# Editing a minibinder against a YqbF C-terminal domain-containing protein

The starting design is a 94-residue minibinder that lays its fourth strand alongside a strand of its target, a YqbF C-terminal domain-containing protein from Bacillaceae. All structures and outcomes here are computed, and none has been checked by experiment.

Target sequence: MPKVQYKSKEGALHIGGGHFFYPNDPVEVSVEEKEQLLADYGEYLEEVLTPELHTKATLKKLNKEQQEAIIAQFDGDPVTPRNEEERITLILDLQEKKAAE

Starting design: GYSLPNKPRSVRLRSPEFINAVREFLIDFLGGEKELSEEKLNKIEEVEFKVRGNIAEFKVFFEDGTWVLVVVPFKKYPQYFDRVKNIAEKFINQ

Modelled complex:
Amino acid sequence: MPKVQYKSKEGALHIGGGHFFYPNDPVEVSVEEKEQLLADYGEYLEEVLTPELHTKATLKKLNKEQQEAIIAQFDGDPVTPRNEEERITLILDLQEKKAAE
Amino acid sequence: GYSLPNKPRSVRLRSPEFINAVREFLIDFLGGEKELSEEKLNKIEEVEFKVRGNIAEFKVFFEDGTWVLVVVPFKKYPQYFDRVKNIAEKFINQ
């Protein structure tokens, strides 16, 4: 689901109806809600884009060194996997844990 | 429709009459919101009020140094247009 937050780095934004937006506090909204909020309040609100997540398909296009760099980026141990399947599994698991934080 | 002149007009005041008018509006508009309770709205130190076209902004500064921006698009809240227009006419000099 898309996310929307207050553009400002301080203060708070109130748009009526008990809706507050705070700096650096993305709120999950439907696609329809996002489009309406940005149309009505685009001067104050911004969409928060989730970084692109790797999939098994995109990871298979990468070489060993690239897969190991991604493991290190997520604070994993790049030498623990014994093969590509283990590297890809580790990357997907680390991504899922990071998204859940 | 529900529109004021597009040229922005604003005022930033500490006067009790202005703050009381804004407080009364905000109590209704915010609907008793927990974070902006009537007790907190009694501690407003200053308000910067801006209007242009079909939108109004109330930047509300509290005695503790924090602030909230309250945004009122008249398209979404036509029921509040006359009240906001009256505040603008009373407190903003041309």

Along the paired strands, the binder's Leu69 and Val71 form backbone hydrogen bonds with the target stretch from Ala12 to His14, and their side chains rest against target Leu13 and Tyr44. On one flank, the binder's first helix and the following loop cover target His14, Gly16 and Phe20. Elsewhere, binder Arg52, Ile55 and Glu57 meet the target loop carrying Glu43 and Tyr44, while binder Pro73 and Lys76 lie by target Tyr41.

Each step edits the best design so far. Target residues are always marked as such, and all others belong to the binder.

## Step 1: Leucine in place of Val60, methionine in place of Arg83

Val60 sits in the third strand and Arg83 in the third helix, and neither is in lasting contact with the target. Replacing them with leucine and methionine is expected to enhance affinity, so both edits are carried forward.

The new residues also stay clear of the target. Glu33 leaves target Phe20 and hydrogen-bonds to the backbone of target Gly18, while Val68 loses touch with target Ala12. Altered packing within the binder may be responsible, but the contacts offer no direct explanation.

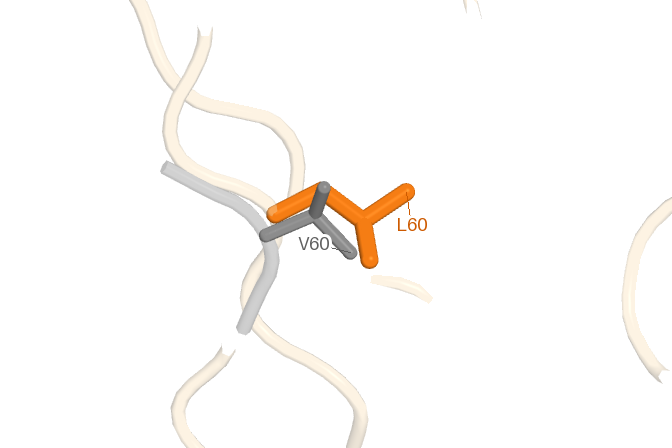
Leucine (orange) in place of Val60 (gray), with no target residue near enough to be drawn in the blue used for the target in close-ups. Here and below, any dashes link polar atoms that lie close in one sampled model; the description keeps to bonds found in a majority of the models.

## Step 2: Lysine in place of Arg52, glutamate in place of Lys76

Arg52, in the second strand, forms a salt bridge with target Glu43 and a hydrogen bond with target Tyr44. Lys76, in a loop, only grazes target Asp40 and Tyr41. With lysine at 52 and glutamate at 76, the predicted effect is negative, and the pair is dropped.

Lys52 keeps the salt bridge but not the hydrogen bond, and Glu76 brings a negative charge close to target Asp40. Ile55 and Val71 also lose some packing. Charge repulsion and a looser hold on target Tyr44 could both contribute.

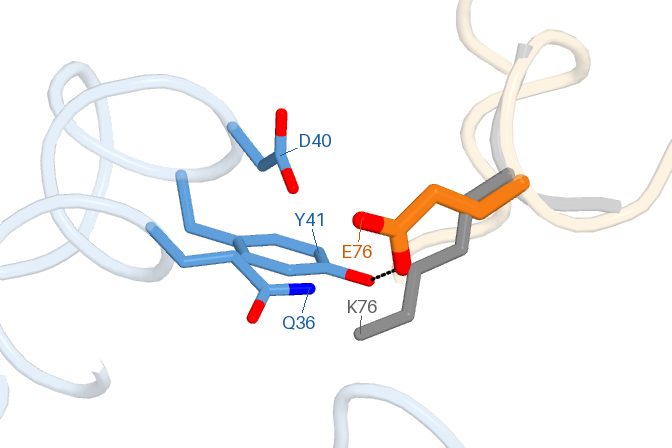
Glutamate in place of Lys76, with target Gln36, Asp40 and Tyr41.

## Step 3: Valine in place of Leu36, tyrosine in place of Arg52

Valine shortens Leu36, a loop residue resting on target Phe20, and tyrosine replaces the arginine that links target Glu43 and Tyr44. The combination is predicted to be deleterious and is not kept.

Tyr52 still hydrogen-bonds to target Tyr44 but has no charge to offer target Glu43. Val36 now touches target His14, and both it and Val68 part from target Phe20. The cost may come from the missing salt bridge, the less covered ring, or both.

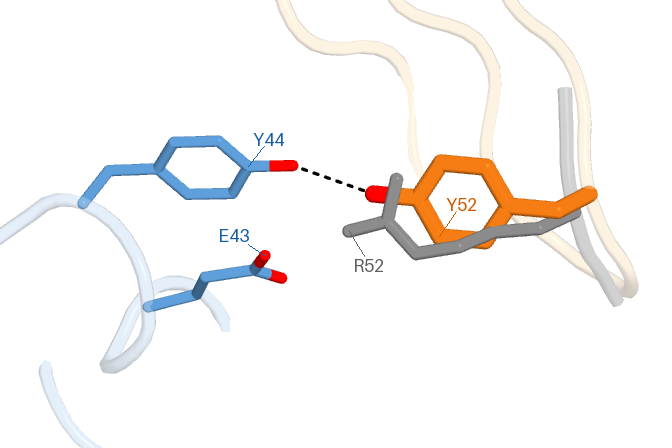
Tyrosine in place of Arg52, with target Glu43 and Tyr44.

## Step 4: Phenylalanine in place of Leu30, asparagine in place of Lys76

Leu30, in the first helix, leans on target His14 and becomes phenylalanine. Lys76, at the fringe of target Asp40 and Tyr41, becomes asparagine. The result is predicted to be neutral, so the best design so far stands.

Phe30 keeps the contact with target His14, and Asn76 hydrogen-bonds to target Tyr41. Leu36 also reaches target His14, and Lys75 forms a salt bridge with target Asp40. Why these additions bring no net gain is unclear.

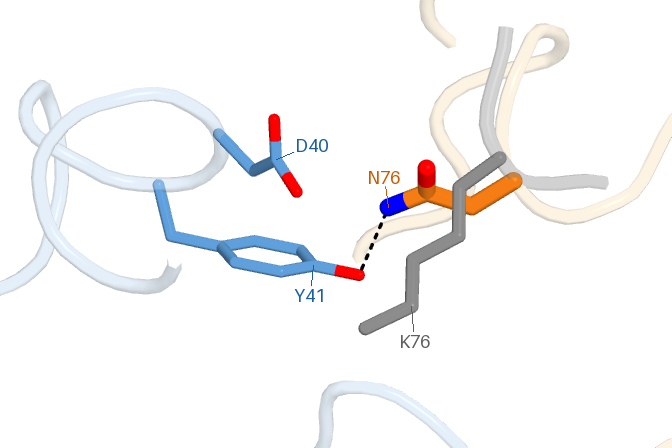
Asparagine in place of Lys76, with target Asp40 and Tyr41.

## Step 5: Arginine in place of Glu33, asparagine in place of Glu57

Glu33, in the loop after the first helix, hydrogen-bonds to target His14 and the backbone of target Gly18. Glu57, in the third strand, lies against target Tyr44 and hydrogen-bonds to it, despite the like charge of target Glu43 nearby. Arginine and asparagine here are expected to reduce affinity sharply, and both are discarded.

The variant cannot be placed reliably on the target, so its contacts are unknown. Arginine may be a poor substitute for a hydrogen-bond acceptor, and asparagine may be too short to reach target Tyr44.

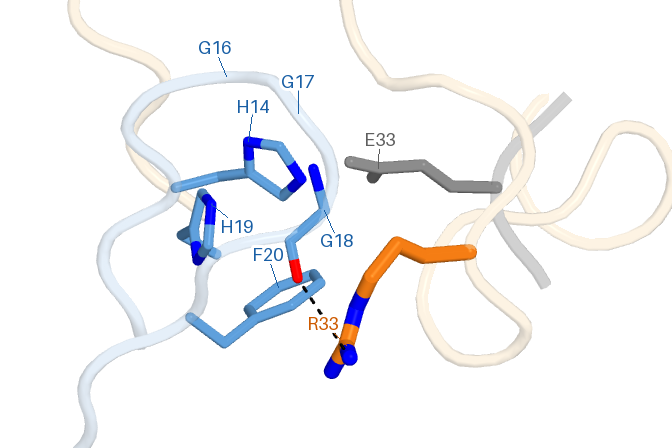
Arginine in place of Glu33, with target His14 and the stretch from Gly16 to Phe20.

## Step 6: Isoleucine in place of Leu30, serine in place of Lys76

Isoleucine replaces the leucine on target His14, and serine replaces the lysine that skims target Asp40 and Tyr41. The predicted effect is negative, and neither edit stays.

Both new residues keep the old contacts. Glu33 loses its bond to the backbone of target Gly18, while Val68 regains target Ala12. These shifts explain little, though isoleucine, which branches close to the backbone, may suit the helix less well than leucine or phenylalanine.

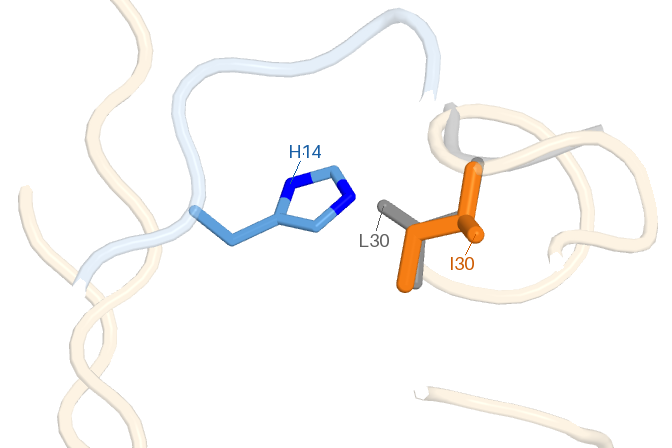
Isoleucine in place of Leu30, with target His14.

## Step 7: Glutamine in place of Glu33, valine in place of Tyr77

Glutamine removes the charge from Glu33, the partner of target His14 and Gly18. Valine replaces Tyr77, a loop residue that hydrogen-bonds to the backbone of target Ile15. Together they are predicted to be strongly deleterious and are set aside.

Gln33 still touches target Gly18 but loses the glutamate's hydrogen bonds, and Val77 makes no stable contact. Val68 also leaves target Phe20. These losses probably outweigh a new salt bridge between Lys76 and target Asp40, though each edit's share is unknown.

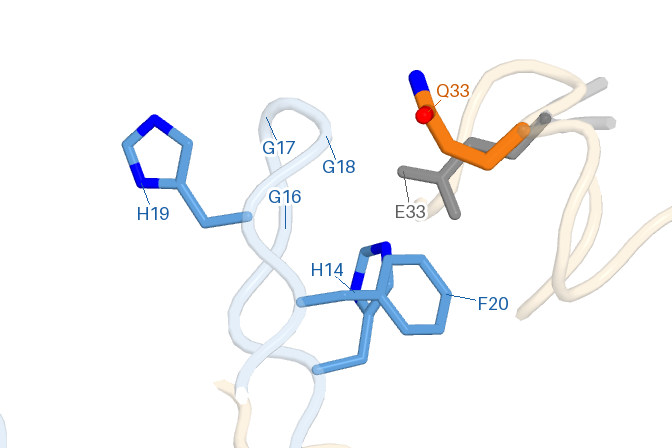
Glutamine in place of Glu33, with target residues including His14, Gly18 and Phe20.

## Step 8: Histidine in place of Glu35, tyrosine in place of Leu69

Glu35 lies in a loop against target Phe20. Leu69 is central to the strand pairing, with its side chain on target Leu13 and Tyr44. Introducing histidine and tyrosine has a large negative predicted effect, leaving the best design so far unchanged.

No dependable arrangement of the complex emerges. One plausible reading is that tyrosine is too bulky for the leucine's space and pries the strands apart, although the histidine may also matter.

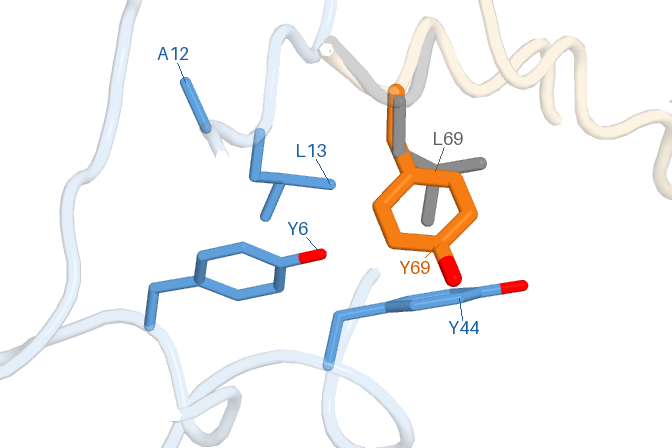
Tyrosine in place of Leu69, overlaid on the earlier design's pose, with target Tyr6, Ala12, Leu13 and Tyr44.

## Step 9: Lysine in place of Glu57, arginine in place of Lys76

Lysine reverses the charge of Glu57, which bonds to target Tyr44 near target Glu43. Arginine preserves the charge of Lys76 beside target Asp40 and Tyr41. These edits are expected to reduce affinity greatly and go no further.

The binder's position is too uncertain to read contacts from. Both pairs that replace Glu57 fare badly, hinting that its bond to target Tyr44 matters more than any repulsion from target Glu43, but neither isolates it.

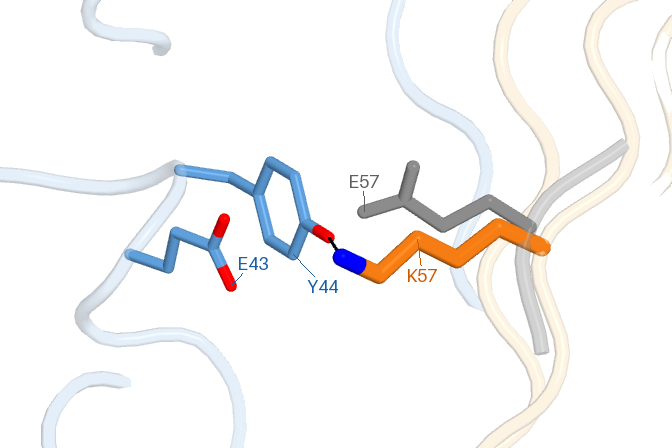
Lysine in place of Glu57, with target Glu43 and Tyr44.

## Step 10: Aspartate in place of Glu35, tyrosine in place of Ile55

Aspartate shortens Glu35, which touches target Phe20. Tyrosine enlarges Ile55, a third-strand residue that rests on target Tyr44. This pair is predicted to be deleterious and is left behind.

Asp35 stays on target Phe20, while Tyr55 trades the nonpolar contact for a hydrogen bond to target Glu43. Hydrogen bonds from Arg52 to target Tyr44 and from Glu33 to target His14 disappear. The larger ring may disturb the cluster around target Tyr44.

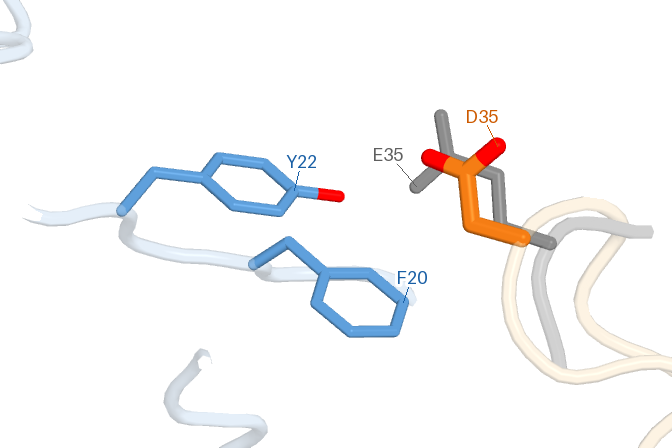
Aspartate in place of Glu35, with target Phe20 and Tyr22.

## Step 11: Asparagine in place of Glu33, tyrosine in place of Val70

Both positions border target His14. Glu33 bonds to it and to target Gly18, whereas Val70, in the fourth strand, merely brushes it. With asparagine and tyrosine, predicted affinity is essentially unchanged, and the edits are not adopted.

Asn33 retains only a packing contact with target Gly18, and Leu36 leaves target Phe20. In exchange, Tyr70 settles against target His14, Val68 touches target Ala12, and Lys76 pairs with target Asp40. The gains and losses may roughly cancel.

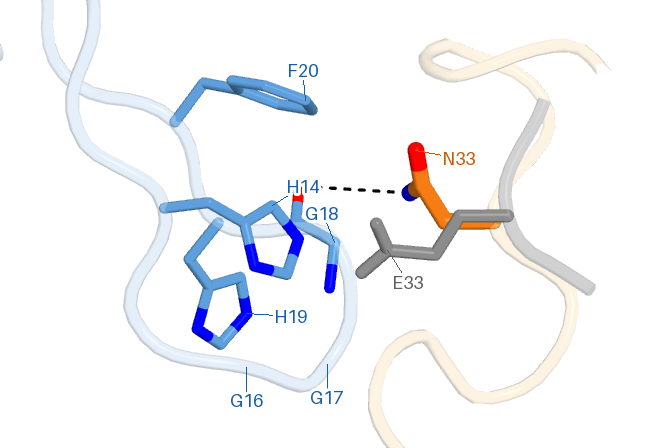
Asparagine in place of Glu33, with target His14 and the stretch from Gly16 to Phe20.

## Step 12: Threonine in place of Val68, alanine in place of Val71

In the pairing strand, Val68 touches target Phe20, and Val71 nestles among target Leu13, Tyr41 and Tyr44. The predicted effect of threonine and alanine is strongly negative, so the valines remain.

The modelled complex is too doubtful to show new contacts. Alanine would probably leave a gap in a nonpolar patch, and threonine would put a hydroxyl beside an aromatic ring. Either could undermine the strand pairing.

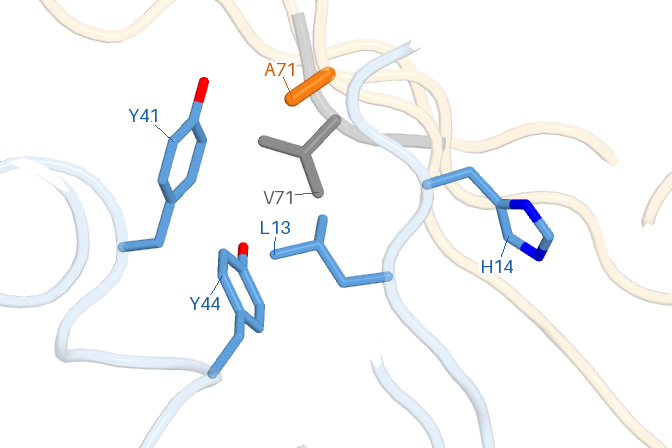
Alanine in place of Val71, with target Leu13, His14, Tyr41 and Tyr44.

## Step 13: Arginine in place of Lys76, phenylalanine in place of Tyr77

Arginine again replaces the lysine at the edge of target Asp40 and Tyr41. Phenylalanine removes just the hydroxyl of Tyr77, the residue bonded to the backbone of target Ile15. The pair is expected to reduce affinity and is not retained.

Arg76 gains a salt bridge with target Asp40, plus a hydrogen bond and packing with target Tyr41. Phe77 loses the backbone bond and makes only glancing contact. A decline despite the arginine's gains suggests that the hydroxyl matters, in line with step 7, though a cost from arginine cannot be excluded.

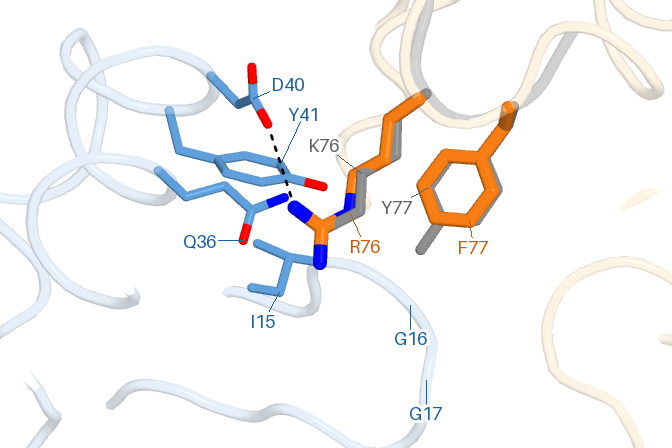
Arginine in place of Lys76 and phenylalanine in place of Tyr77, with target residues including Ile15, Asp40 and Tyr41.

## Step 14: Proline in place of Glu33, phenylalanine in place of Val71

Proline replaces the glutamate bonded to target His14 and Gly18, and phenylalanine replaces the valine among target Leu13, Tyr41 and Tyr44. The variant is predicted to be highly deleterious and is dropped.

There is no trustworthy placement to inspect. Proline may distort its loop, and phenylalanine may overfill the valine's site. Alongside step 12, this suggests a narrow size preference at position 71.

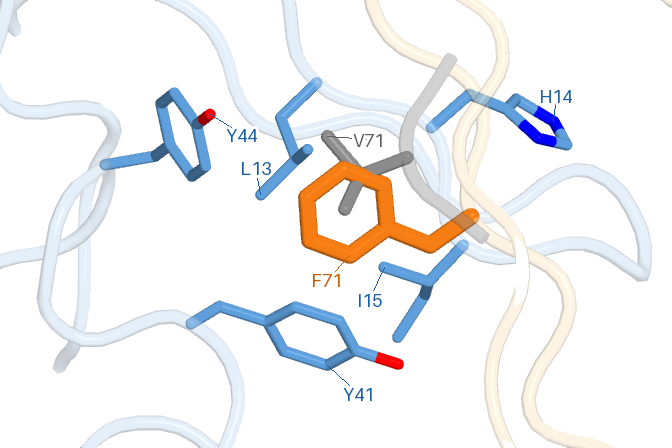
Phenylalanine in place of Val71, with target Leu13, His14, Ile15, Tyr41 and Tyr44.

## Step 15: Threonine in place of Val70, arginine in place of Lys75

Val70 has only faint contact with target His14, and Lys75, in the loop after the fourth strand, has no persistent target partner. Threonine and arginine at these positions are expected to enhance affinity substantially, and both join the best design so far.

Thr70 lies against target His14 and hydrogen-bonds to it, while Arg75 forms a salt bridge with target Asp40. Phe29 gains packing with target His14 and Ile15 and a backbone hydrogen bond with target Gly17, although Glu33 gives up its hydrogen bonds. Threonine likely supplies a polar partner without added bulk, and arginine's reach may suit the aspartate. Their contributions cannot be separated.

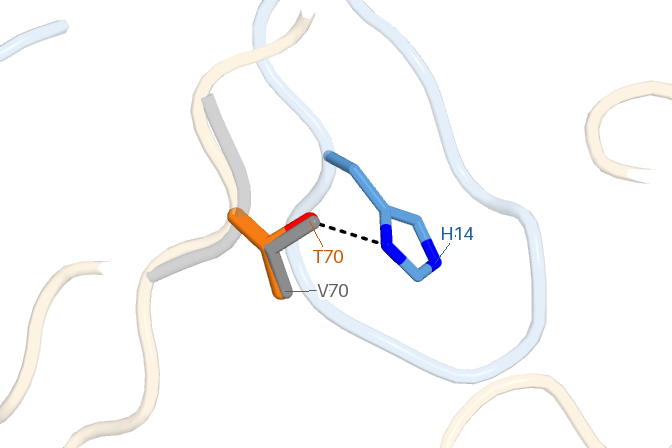
Threonine in place of Val70, with target His14.

## Step 16: Lysine in place of Leu69, serine in place of Pro73

In the fourth strand, Leu69 rests on target Leu13 and Tyr44, and Pro73 on target Tyr41. Lysine and serine have a strongly negative predicted effect, and neither is carried forward.

Both keep their predecessors' contacts, including the backbone bonds at position 69. However, Phe29 and Trp67 lose backbone bonds to target Gly17 and Ala12, respectively, and Ile55 leaves target Tyr44. Burying a charge in a nonpolar site is a likely cost, and losing proline's rigidity may add to it.

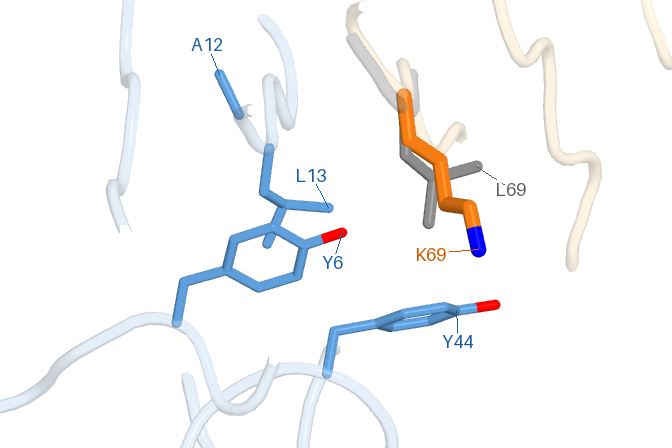
Lysine in place of Leu69, with target Tyr6, Ala12, Leu13 and Tyr44.

## The resulting design

The best design overall comes from step 15. It carries leucine in place of Val60, threonine in place of Val70, arginine in place of Lys75 and methionine in place of Arg83. Its interface is modelled with confidence, and its predicted binding is far better than that of the starting design.

Final design: GYSLPNKPRSVRLRSPEFINAVREFLIDFLGGEKELSEEKLNKIEEVEFKVRGNIAEFKLFFEDGTWVLTVVPFRKYPQYFDMVKNIAEKFINQ

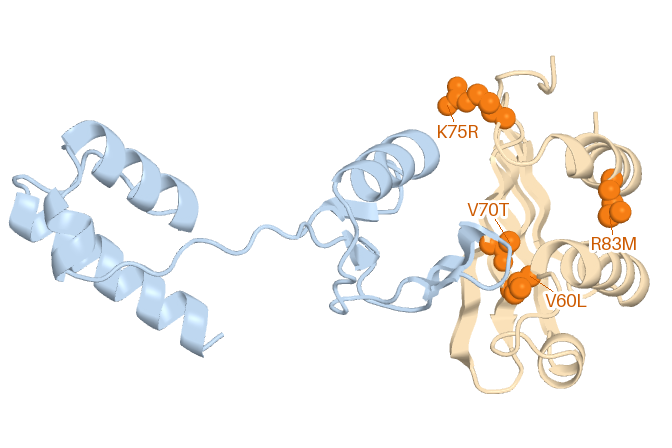
The whole final complex, with the target in pale blue, the binder in pale orange and the side chains that differ from the start as orange spheres.

## What this target wants from a binder

The predictions favor a binder strand paired with target Ala12 to His14, with medium-sized nonpolar side chains, Leu69 and Val71, against target Leu13 and Tyr44. Around that core, they favor a small hydrogen-bonding residue at 70 for target His14 together with arginine at 75 for target Asp40. They also favor keeping Arg52, Ile55 and Glu57 around target Glu43 and Tyr44, Leu36 and Val68 on target Phe20, and Tyr77 for the backbone of target Ile15.

Because every edit comes paired with another, preferences at single positions remain inferences. Positions 30, 33 and 76 each tolerate a replacement in some setting. The predictions disfavor charge or extra bulk at 69, a much smaller or larger side chain at 71, an acid beside target Asp40, and the loss of Glu57 or the hydroxyl of Tyr77.